The antibody Fv in this run covered a largely acidic face of a 4Fe-4S ferredoxin iron-sulfur binding domain protein. That surface comprised a cysteine-rich loop near the N-terminus, two short helices, the loop following the second helix, and a pair of strand tyrosines off to one side.

Target sequence: MALYITEDCISCGVCVDECPNNAIDYAESGYAINPDLCTECVGDFDAPQCMENCPSEAIQPDPNYQESKEDLLAKKERISG

Starting Fv: VH: EVKLVESGGGLVAPGGSLKLSCAASGFTSSKSIESWVRQTPEKRLEWVAYILSRSGRAYYPDTVKGRFTISRDNAKNTLYLQMSSLKSEDTAIYYCIRLELKITYWGQGTTLTVSS VL: DVLMTQTPLSLPVSLGDQASISCRSSQTPLPNNEKIHLEWYLQKPGQSPKLLIYRVSNRFSGVPDRFSGSGSGTDFTLKISRVEAEDLGVYYCFQFFELLMTFGGGTKLEIK

In silico complex, binder last:
């Protein structure tokens, strides 16, 4: 599943450095998470680091795009190659 | 009620060192960004360091990089600024600030004077 | 480097006047300024800066309705509809964007 960045974002950019997969970039409408690269940090950390370090609590699971832990581990294997 | 209290300022000779502290209370989130901002005698406000409370990743402008270290003791809810190789241009009031849930909170400041 | 250019440097007023203070960022304009951490502060003599406006236009708790913030792109404005004696002091804008914290140079609001 992709995490997503809500309207509560303040555009500080600190989440970019916290992502182990470089899944966060500044897009036309603000910071956005690439769902193809977001593993929810499964395989790297106990919790999503972007979410854990967001000072405005603007990062949430996307309820319309859920992935199992097994799916996220497989995604991490593909990204790590 | 949230509160930030700085301490540790004083008079230091050029080349000297000093460590500032900022005790925080009343905050409910660990997802914060904590910073030191200084106000020069000319009344200019300048960022000198910030740290992410959860990951501990720290950021510095080039003017202080290599000389200042920001750190945090999570158990004491206290922010620190270790300063070394102090110069006269480091003379300022140093404020502790904390960004939590879109709101930026300020302490009352502690004064560093770097003078021979 | 990002610069926040604040104008005017000094703003003499009479009590009851409207006041307007501008802040311009040197960064490239953003498509959605609602997500910009742009703040306005008032510093009275002998005090630390106090938050007035956060995220461009939101008044902080306890800040009177006579204060309003606005802006888009790189241009931001603080307005005071009717200046009162308690509003005198130095105003600063602040931006936290793309890892950089930047302050404006200040505007002193003072009596003519």
């Amino acid at each position: 599943m992709a995490l997503y960045i809500t309207e509560d974002c303040i555009s500080c950019g600190v989440c970019v450095d916290e992502c182990p997969n470089n899944a966060i970039d500044y897009a036309e409408s603000g910071y956005a998470i690439n769902p193809d690269l977001c593993t929810e940090c499964v395989g790297d950390f106990d919790a999503p680091q972007c979410m854990e370090n967001c000072p405005s609590e603007a990062i949430q699971p996307d309820p319309n795009y859920q992935e199992s832990k097994e799916d996220l581990l497989a995604k991490k294997e593909r990204i790590s190659g | 009620e949230v509160k930030l209290v700085e301490s540790g300022g004083g008079l230091v000779a050029p080349g000297g060192s000093l460590k500032l502290s900022c005790a925080a209370s009343g905050f409910t989130s660990s997802k914060s960004i904590e910073s030191w901002v200084r106000q020069t005698p000319e009344k200019r406000l300048e960022w000198v360091a910030y740290i992410l409370s959860r990951s501990g990743r720290a950021y510095y402008p080039d003017t202080v990089k290599g000389r200042f270290t920001i750190s945090r003791d999570n158990a004491k809810n206290t922010l620190y600024l270790q300063m070394s190789s102090l110069k006269s241009e480091d003379t300022a009031i140093y404020y502790c600030i904390r960004l939590e849930l879109k709101i930026t909170y300020w302490g009352q400041g502690t004064t560093l004077t770097v003078s021979s | 480097d990002v610069l926040m250019t604040q104008t005017p440097l000094s703003l003499p007023v009479s009590l009851g006047d409207q006041a307007s203070i501008s802040c311009r960022s040197s960064q490239t304009p953003l498509p959605n300024n609602e997500k910009i951490h742009l703040e306005w502060y008032l510093q009275k003599p002998g005090q630390s800066p106090k938050l007035l406006i956060y995220r461009v236009s939101n008044r902080f708790s306890g800040v009177p309705d006579r204060f309003s913030g606005s802006g888009s792109g790189t241009d931001f404005t603080l307005k005071i509809s009717r200046v009162e004696a308690e509003d005198l002091g130095v105003y600063y804008c602040f931006q936290f964007f793309e890892l950089l914290m930047t302050f404006g140079g200040g505007t002193k609001l003072e009596i003519k």

Nothing here was measured: the structures were predicted, and every statement about binding was inferred from them. Numbering runs sequentially along each chain. Antibody residues are marked heavy or light, and unmarked residues belong to the target. Each candidate was built on and compared with the baseline, the best design up to that point, beginning with the starting Fv.

The first candidate, heavy L99S/L101A in CDR-H3, made predicted affinity fall sharply. Heavy Leu99 had rested on Pro55, while heavy Leu101 lay against Glu57 and shared a backbone hydrogen bond with Pro55. With both shortened, the Fv could not be placed reliably. Loss of nonpolar cover over the proline was a plausible cause, though the substitutions could not be judged separately.

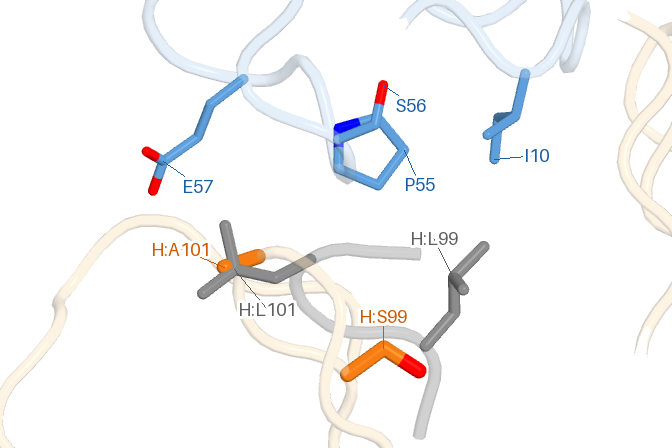
Heavy L99S/L101A near Pro55, Ser56 and Glu57, with old side chains in gray, new ones in orange and target residues in blue. Throughout, dashed lines are the polar contacts of just the one model drawn; only those that persist from model to model count as bonds in the text.

With heavy R54E and light P31G, predicted affinity fell. Heavy Arg54 in CDR-H2 had formed a salt bridge with Glu52, and glutamate put a like charge there instead, probably a repulsive one. Nearby heavy Ser55 lost a hydrogen bond to Asn53. In CDR-L1, light Pro31 had no consistent contact, and glycine only grazed Glu28.

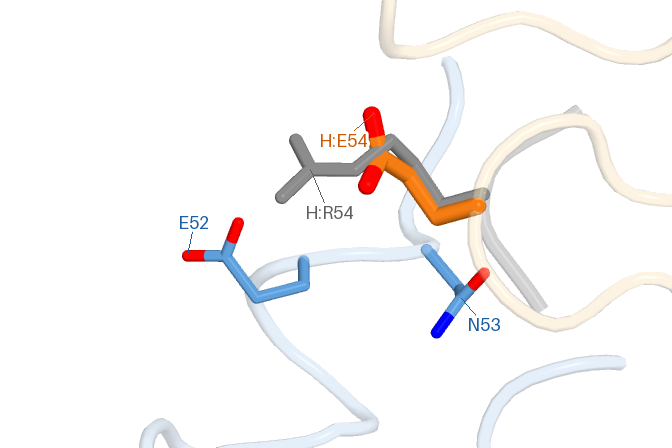
Heavy R54E beside Glu52 and Asn53.

Heavy R54P with light F97T also lowered predicted affinity. The proline lay against Glu52 and Asn53 but could offer no salt bridge. Light Phe97 in CDR-L3 had covered Ser11 and Tyr26, whereas the smaller threonine reached only Ser11. Either loss could have mattered.

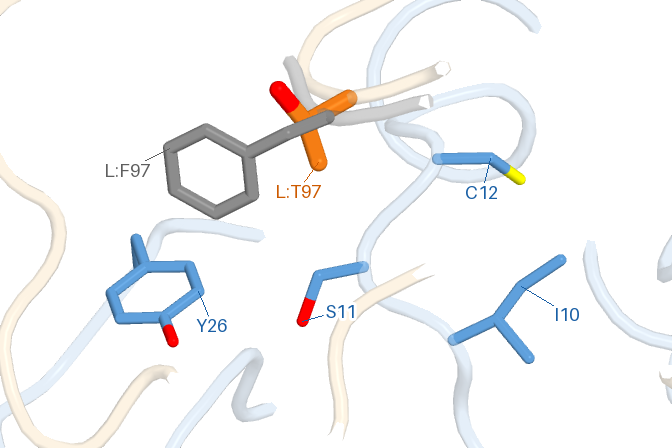
Light F97T with Ser11, Cys12 and Tyr26.

Predicted affinity was about the same for heavy K102Y with light P31R. In CDR-H3, tyrosine traded the lysine's salt bridge to Asp8 for a hydrogen bond, kept touching Ser56 and added Ile10. Light Arg31 reached Glu28 and bonded to the Ser29 backbone, but light Lys35 lost its own bond there. Gains and losses seemed to cancel, and the baseline stood.

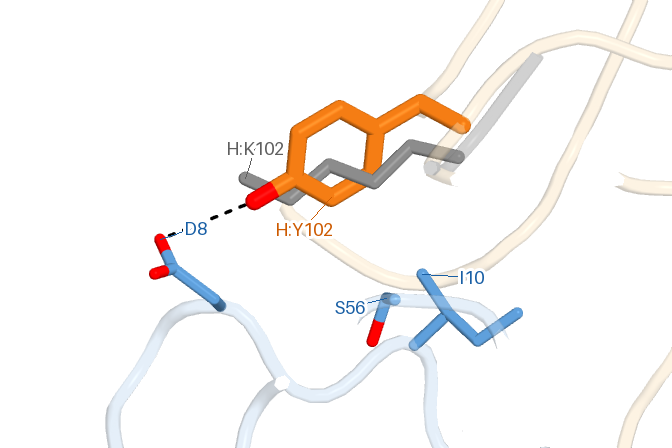
Heavy K102Y among Asp8, Ile10 and Ser56.

Pairing heavy S29Q with light F96V brought predicted affinity down. Heavy position 29 in CDR-H1 merely brushed Glu57 as either residue, and light position 96 in CDR-L3 still touched Cys12 as valine. Those contacts explained little, although heavy Arg57 lost its hold on Asp17, hinting that the smaller side chain had let the interface shift.

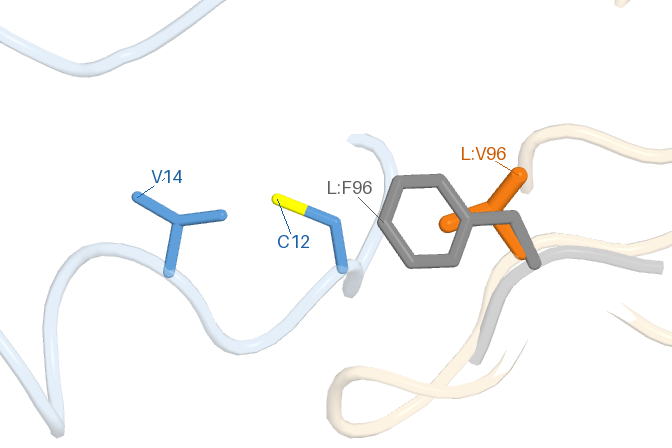
Light F96V near Cys12 and Val14.

Next came heavy K102R with light F97Y, and predicted affinity fell. Arginine preserved the Asp8 salt bridge and touched Ile10 and Ser56. Light Tyr97 kept Ser11 but lost Tyr26, while light Lys35 gave up hydrogen bonds to Ser11 and Ser29. Both substitutions were conservative, yet even an added hydroxyl may have been enough to displace the ring.

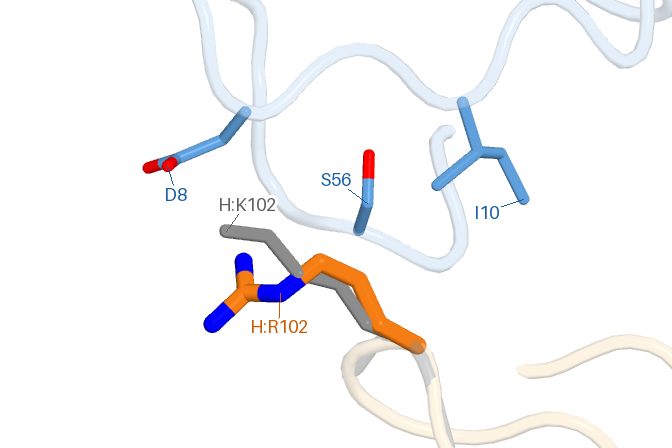
Heavy K102R with Asp8, Ile10 and Ser56.

Light R55E/E98F left predicted affinity essentially unchanged and was not carried forward. Light Arg55 in CDR-L2 had bonded to the backbone of Glu7, Asp8 and Cys9, whereas glutamate only skimmed Ile10. In CDR-L3, light Phe98 kept the glutamate's backbone bond to Ser11, lost the one to Cys12, and settled against Tyr26 and Tyr31. That aromatic packing may have offset the missing hydrogen bonds.

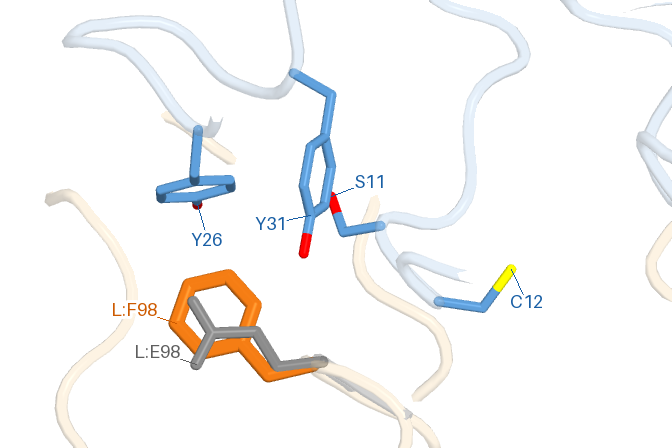
Light E98F with Ser11, Cys12, Tyr26 and Tyr31.

A fall in predicted affinity followed heavy R57F with light K35R. Heavy Arg57 in CDR-H2 had bonded to the Asp17 backbone and formed a salt bridge with Glu18. Phenylalanine, with neither charge nor a side-chain donor, hardly met either acid. In CDR-L1, light Arg35 touched Cys9 and kept the lysine's bond to Ser29, but not those to Ser11. Both sites thus gave up polar contacts.

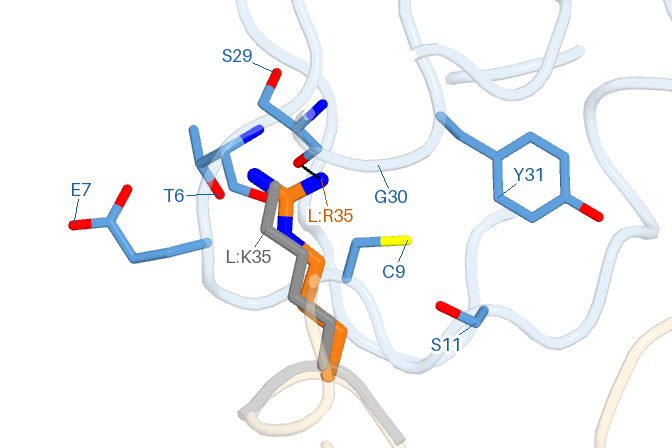
Light K35R near Cys9, Ser11 and Ser29.

For heavy Y59A with light F97M, predicted affinity fell steeply. The pair removed a CDR-H2 hydrogen bond to Asp17 and the CDR-L3 ring that had covered Ser11 and Tyr26. No dependable binding mode emerged, so there were no new contacts to inspect and no way to divide the loss between the two aromatics.

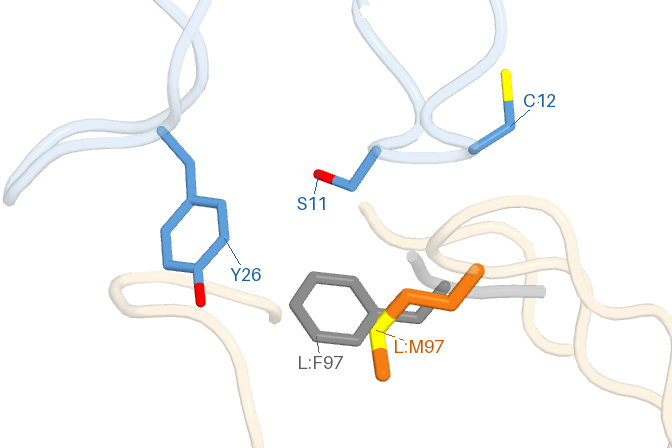
Light F97M shown with Ser11, Cys12 and Tyr26.

Heavy R54G with light P31H made little difference to predicted affinity, and the baseline was retained. Glycine gave up the Glu52 salt bridge but bonded to Asn53 through its backbone, and light His31 packed against Tyr26, Ser29 and Gly30. The salt bridge therefore looked dispensable, at least when other contacts took its place.

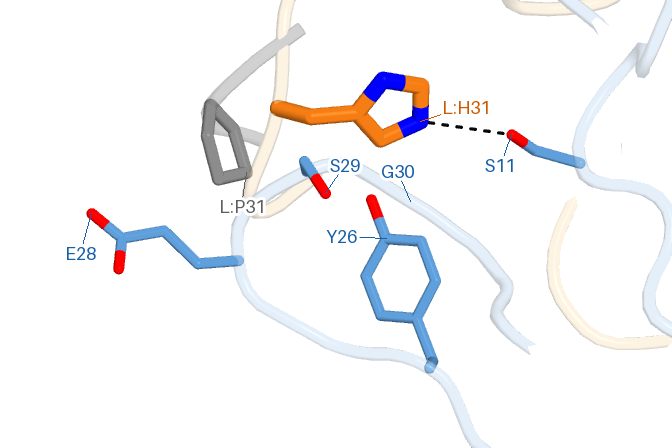
Light P31H beside Tyr26, Ser29 and Gly30.

With light K35Q/E98D, predicted affinity rose. Light Gln35 lost the lysine's Ser29 bond, but packed against Cys9 and retained a backbone bond to Ser11. Light Asp98 preserved the backbone pairing with Ser11 and Cys12 and added a hydrogen bond to Tyr31, perhaps because the shorter side chain placed its carboxylate better. Neither substitution could take sole credit, and both entered the new baseline.

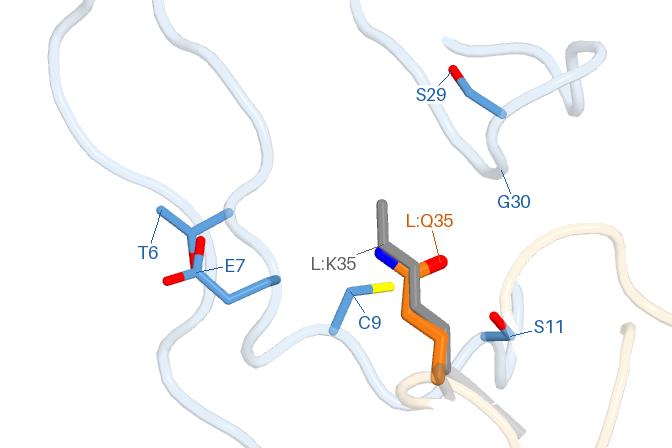
Light K35Q with Cys9, Ser11 and Ser29.

Heavy I33D/Y59W caused a large fall in predicted affinity. Heavy Ile33 in CDR-H1 had packed against Val14 and Pro55, a nonpolar patch where a carboxylate would presumably be costly to bury. Tryptophan also removed the hydroxyl that heavy Tyr59 offered Asp17. The prediction gave no trustworthy arrangement of the complex, so both explanations remained tentative.

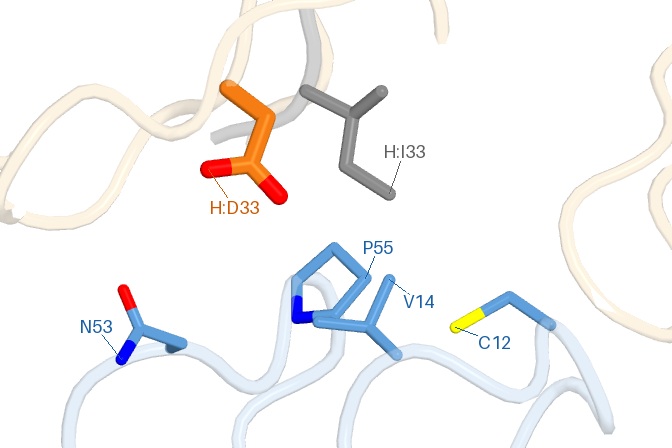
Heavy I33D shown with Val14, Asn53 and Pro55.

Predicted affinity fell markedly for heavy Y50G/L52E in CDR-H2. Heavy Tyr50 had only grazed Val14, and glycine made no lasting contact. Heavy Leu52 had fitted among Val14, Glu18 and Asn53; glutamate still touched Val14 but brought its negative charge close to Glu18. Repulsion was a likely contributor, and removing the tyrosine may have deprived the loop of support.

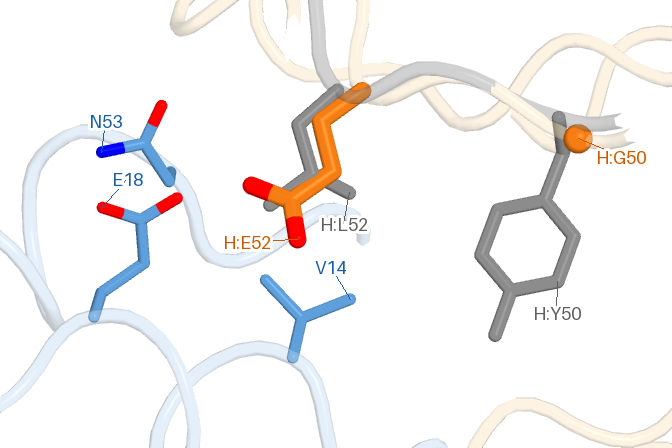
Heavy Y50G/L52E near Val14, Glu18 and Asn53.

Light D98S/L99F in CDR-L3 held predicted affinity roughly level and was set aside. Serine reproduced the aspartate's backbone pairing and its Tyr31 bond, suggesting that the charge was unnecessary. Light Phe99 kept the leucine's backbone bond to Cys12 and its packing on Gly13 and Val14, and extended to Asp17. Elsewhere, light Gln35 lost its Ser11 bond.

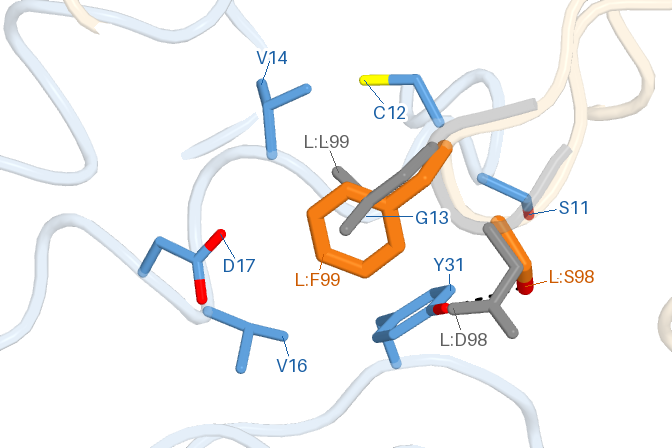
Light D98S/L99F with Ser11, Cys12, Gly13, Val14, Asp17 and Tyr31.

Heavy E100Q/L101G in CDR-H3 raised predicted affinity. Heavy position 100 scarcely touched Pro55 before or after, but glutamine removed a negative charge near an acidic target. Heavy Gly101 gave up packing on Glu57 while keeping the backbone bond to Pro55, and heavy Leu99 now reached Ile10. Reduced repulsion or a more pliable loop could have explained the gain, and the pair joined the baseline. Since the leucine at heavy 101 proved expendable here, suspicion for the first candidate's fall shifted toward heavy L99S.

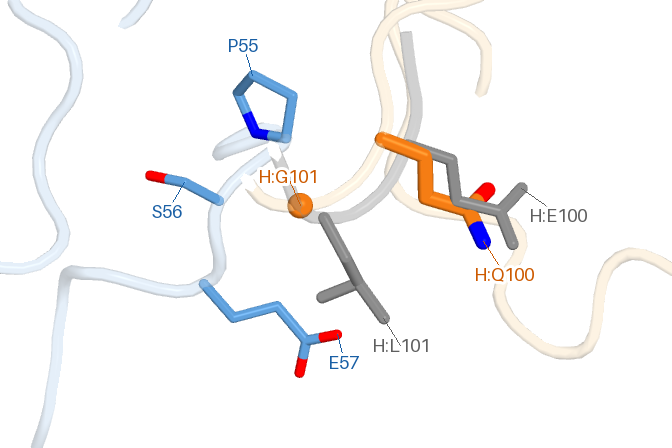
Heavy E100Q/L101G beside Pro55, Ser56 and Glu57.

Combining heavy S55R with light F97T sent predicted affinity far down. Heavy Ser55 in CDR-H2 had hydrogen-bonded to Glu18 and Asn53. Arginine formed a salt bridge with Glu18 and reached Phe45, but held Asn53 only through the backbone. Light Thr97 lost Tyr26 and hardly touched Ser11, and the salt bridge from heavy Lys102 to Asp8 disappeared. The added charge pair apparently could not make up for this wider disturbance.

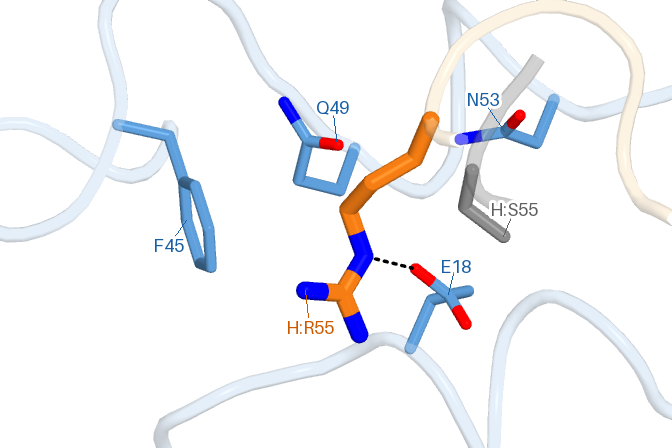
Heavy S55R with Glu18, Phe45 and Asn53.

Predicted affinity fell with heavy R57T and light H37L. Threonine hydrogen-bonded to Glu18 but lacked the arginine's charge and its reach to Asp17. In CDR-L1, light Leu37 packed against Ile10 as histidine had, and made a backbone bond to it, while light Gln35 lost its Ser11 bond. As with heavy R57F, the missing arginine seemed the likelier cause.

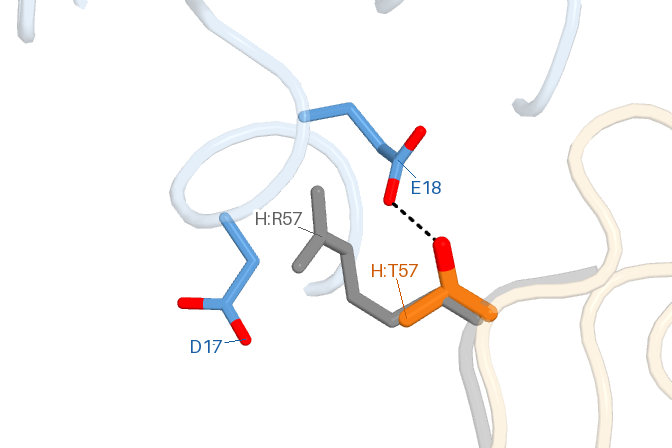
Heavy R57T next to Asp17 and Glu18.

Heavy G101E with light F97V lowered predicted affinity. Glutamate kept the backbone bond to Pro55 but set a negative charge near Glu57, and heavy Leu99 lost Ile10. Light Val97 only skimmed Ser11 and Cys12, leaving Tyr26 behind. Repulsion and lost aromatic packing were both reasonable explanations.

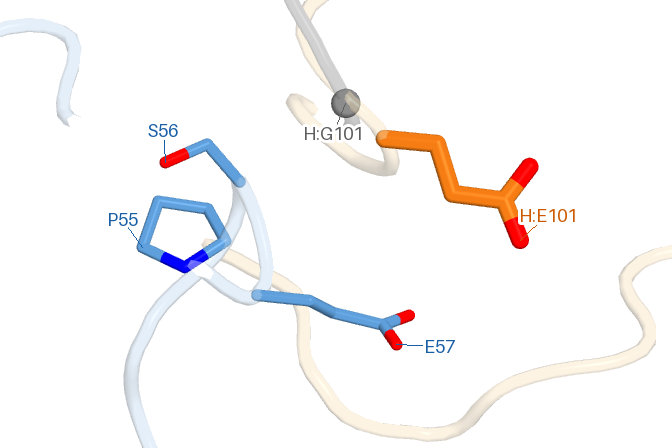
Heavy G101E near Pro55, Ser56 and Glu57.

The best design overall carried light K35Q/E98D and heavy E100Q/L101G. Its predicted affinity was far above that of the starting Fv, though confidence in the modelled interface was only moderate.

Final Fv: VH: EVKLVESGGGLVAPGGSLKLSCAASGFTSSKSIESWVRQTPEKRLEWVAYILSRSGRAYYPDTVKGRFTISRDNAKNTLYLQMSSLKSEDTAIYYCIRLQGKITYWGQGTTLTVSS VL: DVLMTQTPLSLPVSLGDQASISCRSSQTPLPNNEQIHLEWYLQKPGQSPKLLIYRVSNRFSGVPDRFSGSGSGTDFTLKISRVEAEDLGVYYCFQFFDLLMTFGGGTKLEIK

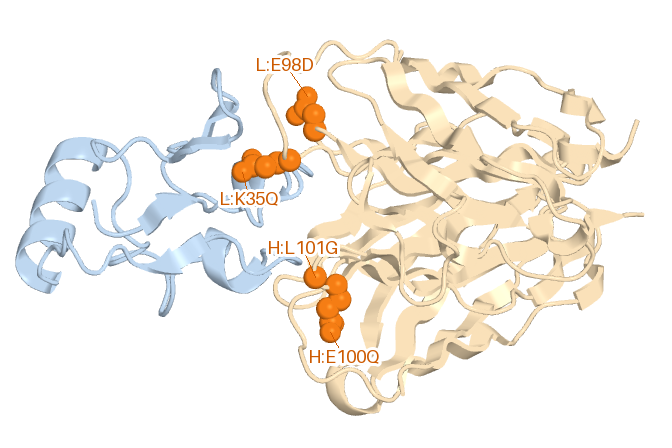
The final complex, with the target in pale blue, the Fv in pale orange and side chains that differ from the start as orange spheres.

Because substitutions always came in pairs, the preferences of individual positions remained inferences. At the center, the predictions favored nonpolar side chains over Val14 and Pro55, supplied by heavy Ile33, Leu52 and Leu99. Backbone hydrogen bonds ran from light positions 98 and 99 to Ser11 and Cys12, and from heavy 101 to Pro55. The favored side chains there were a short polar one that could reach Tyr31 at light 98, leucine or phenylalanine at light 99, and glycine at heavy 101, with neutral glutamine at both heavy 100 and light 35.

Around this core, the predictions favored phenylalanine at light 97 against Tyr26, since every candidate replacing it fell, and gave weaker support to phenylalanine at light 96. Asp17, Glu18 and Asn53 were best served by heavy Ser55, Arg57 and Tyr59, while the charges at heavy 54, heavy 102 and light 55 appeared negotiable when new contacts formed elsewhere. The things to avoid were acids at heavy 33, 52, 54 or 101, facing the nonpolar patch or the target's glutamates, and the loss of the aromatic and aliphatic side chains that packed against this surface at light 97 and heavy 99.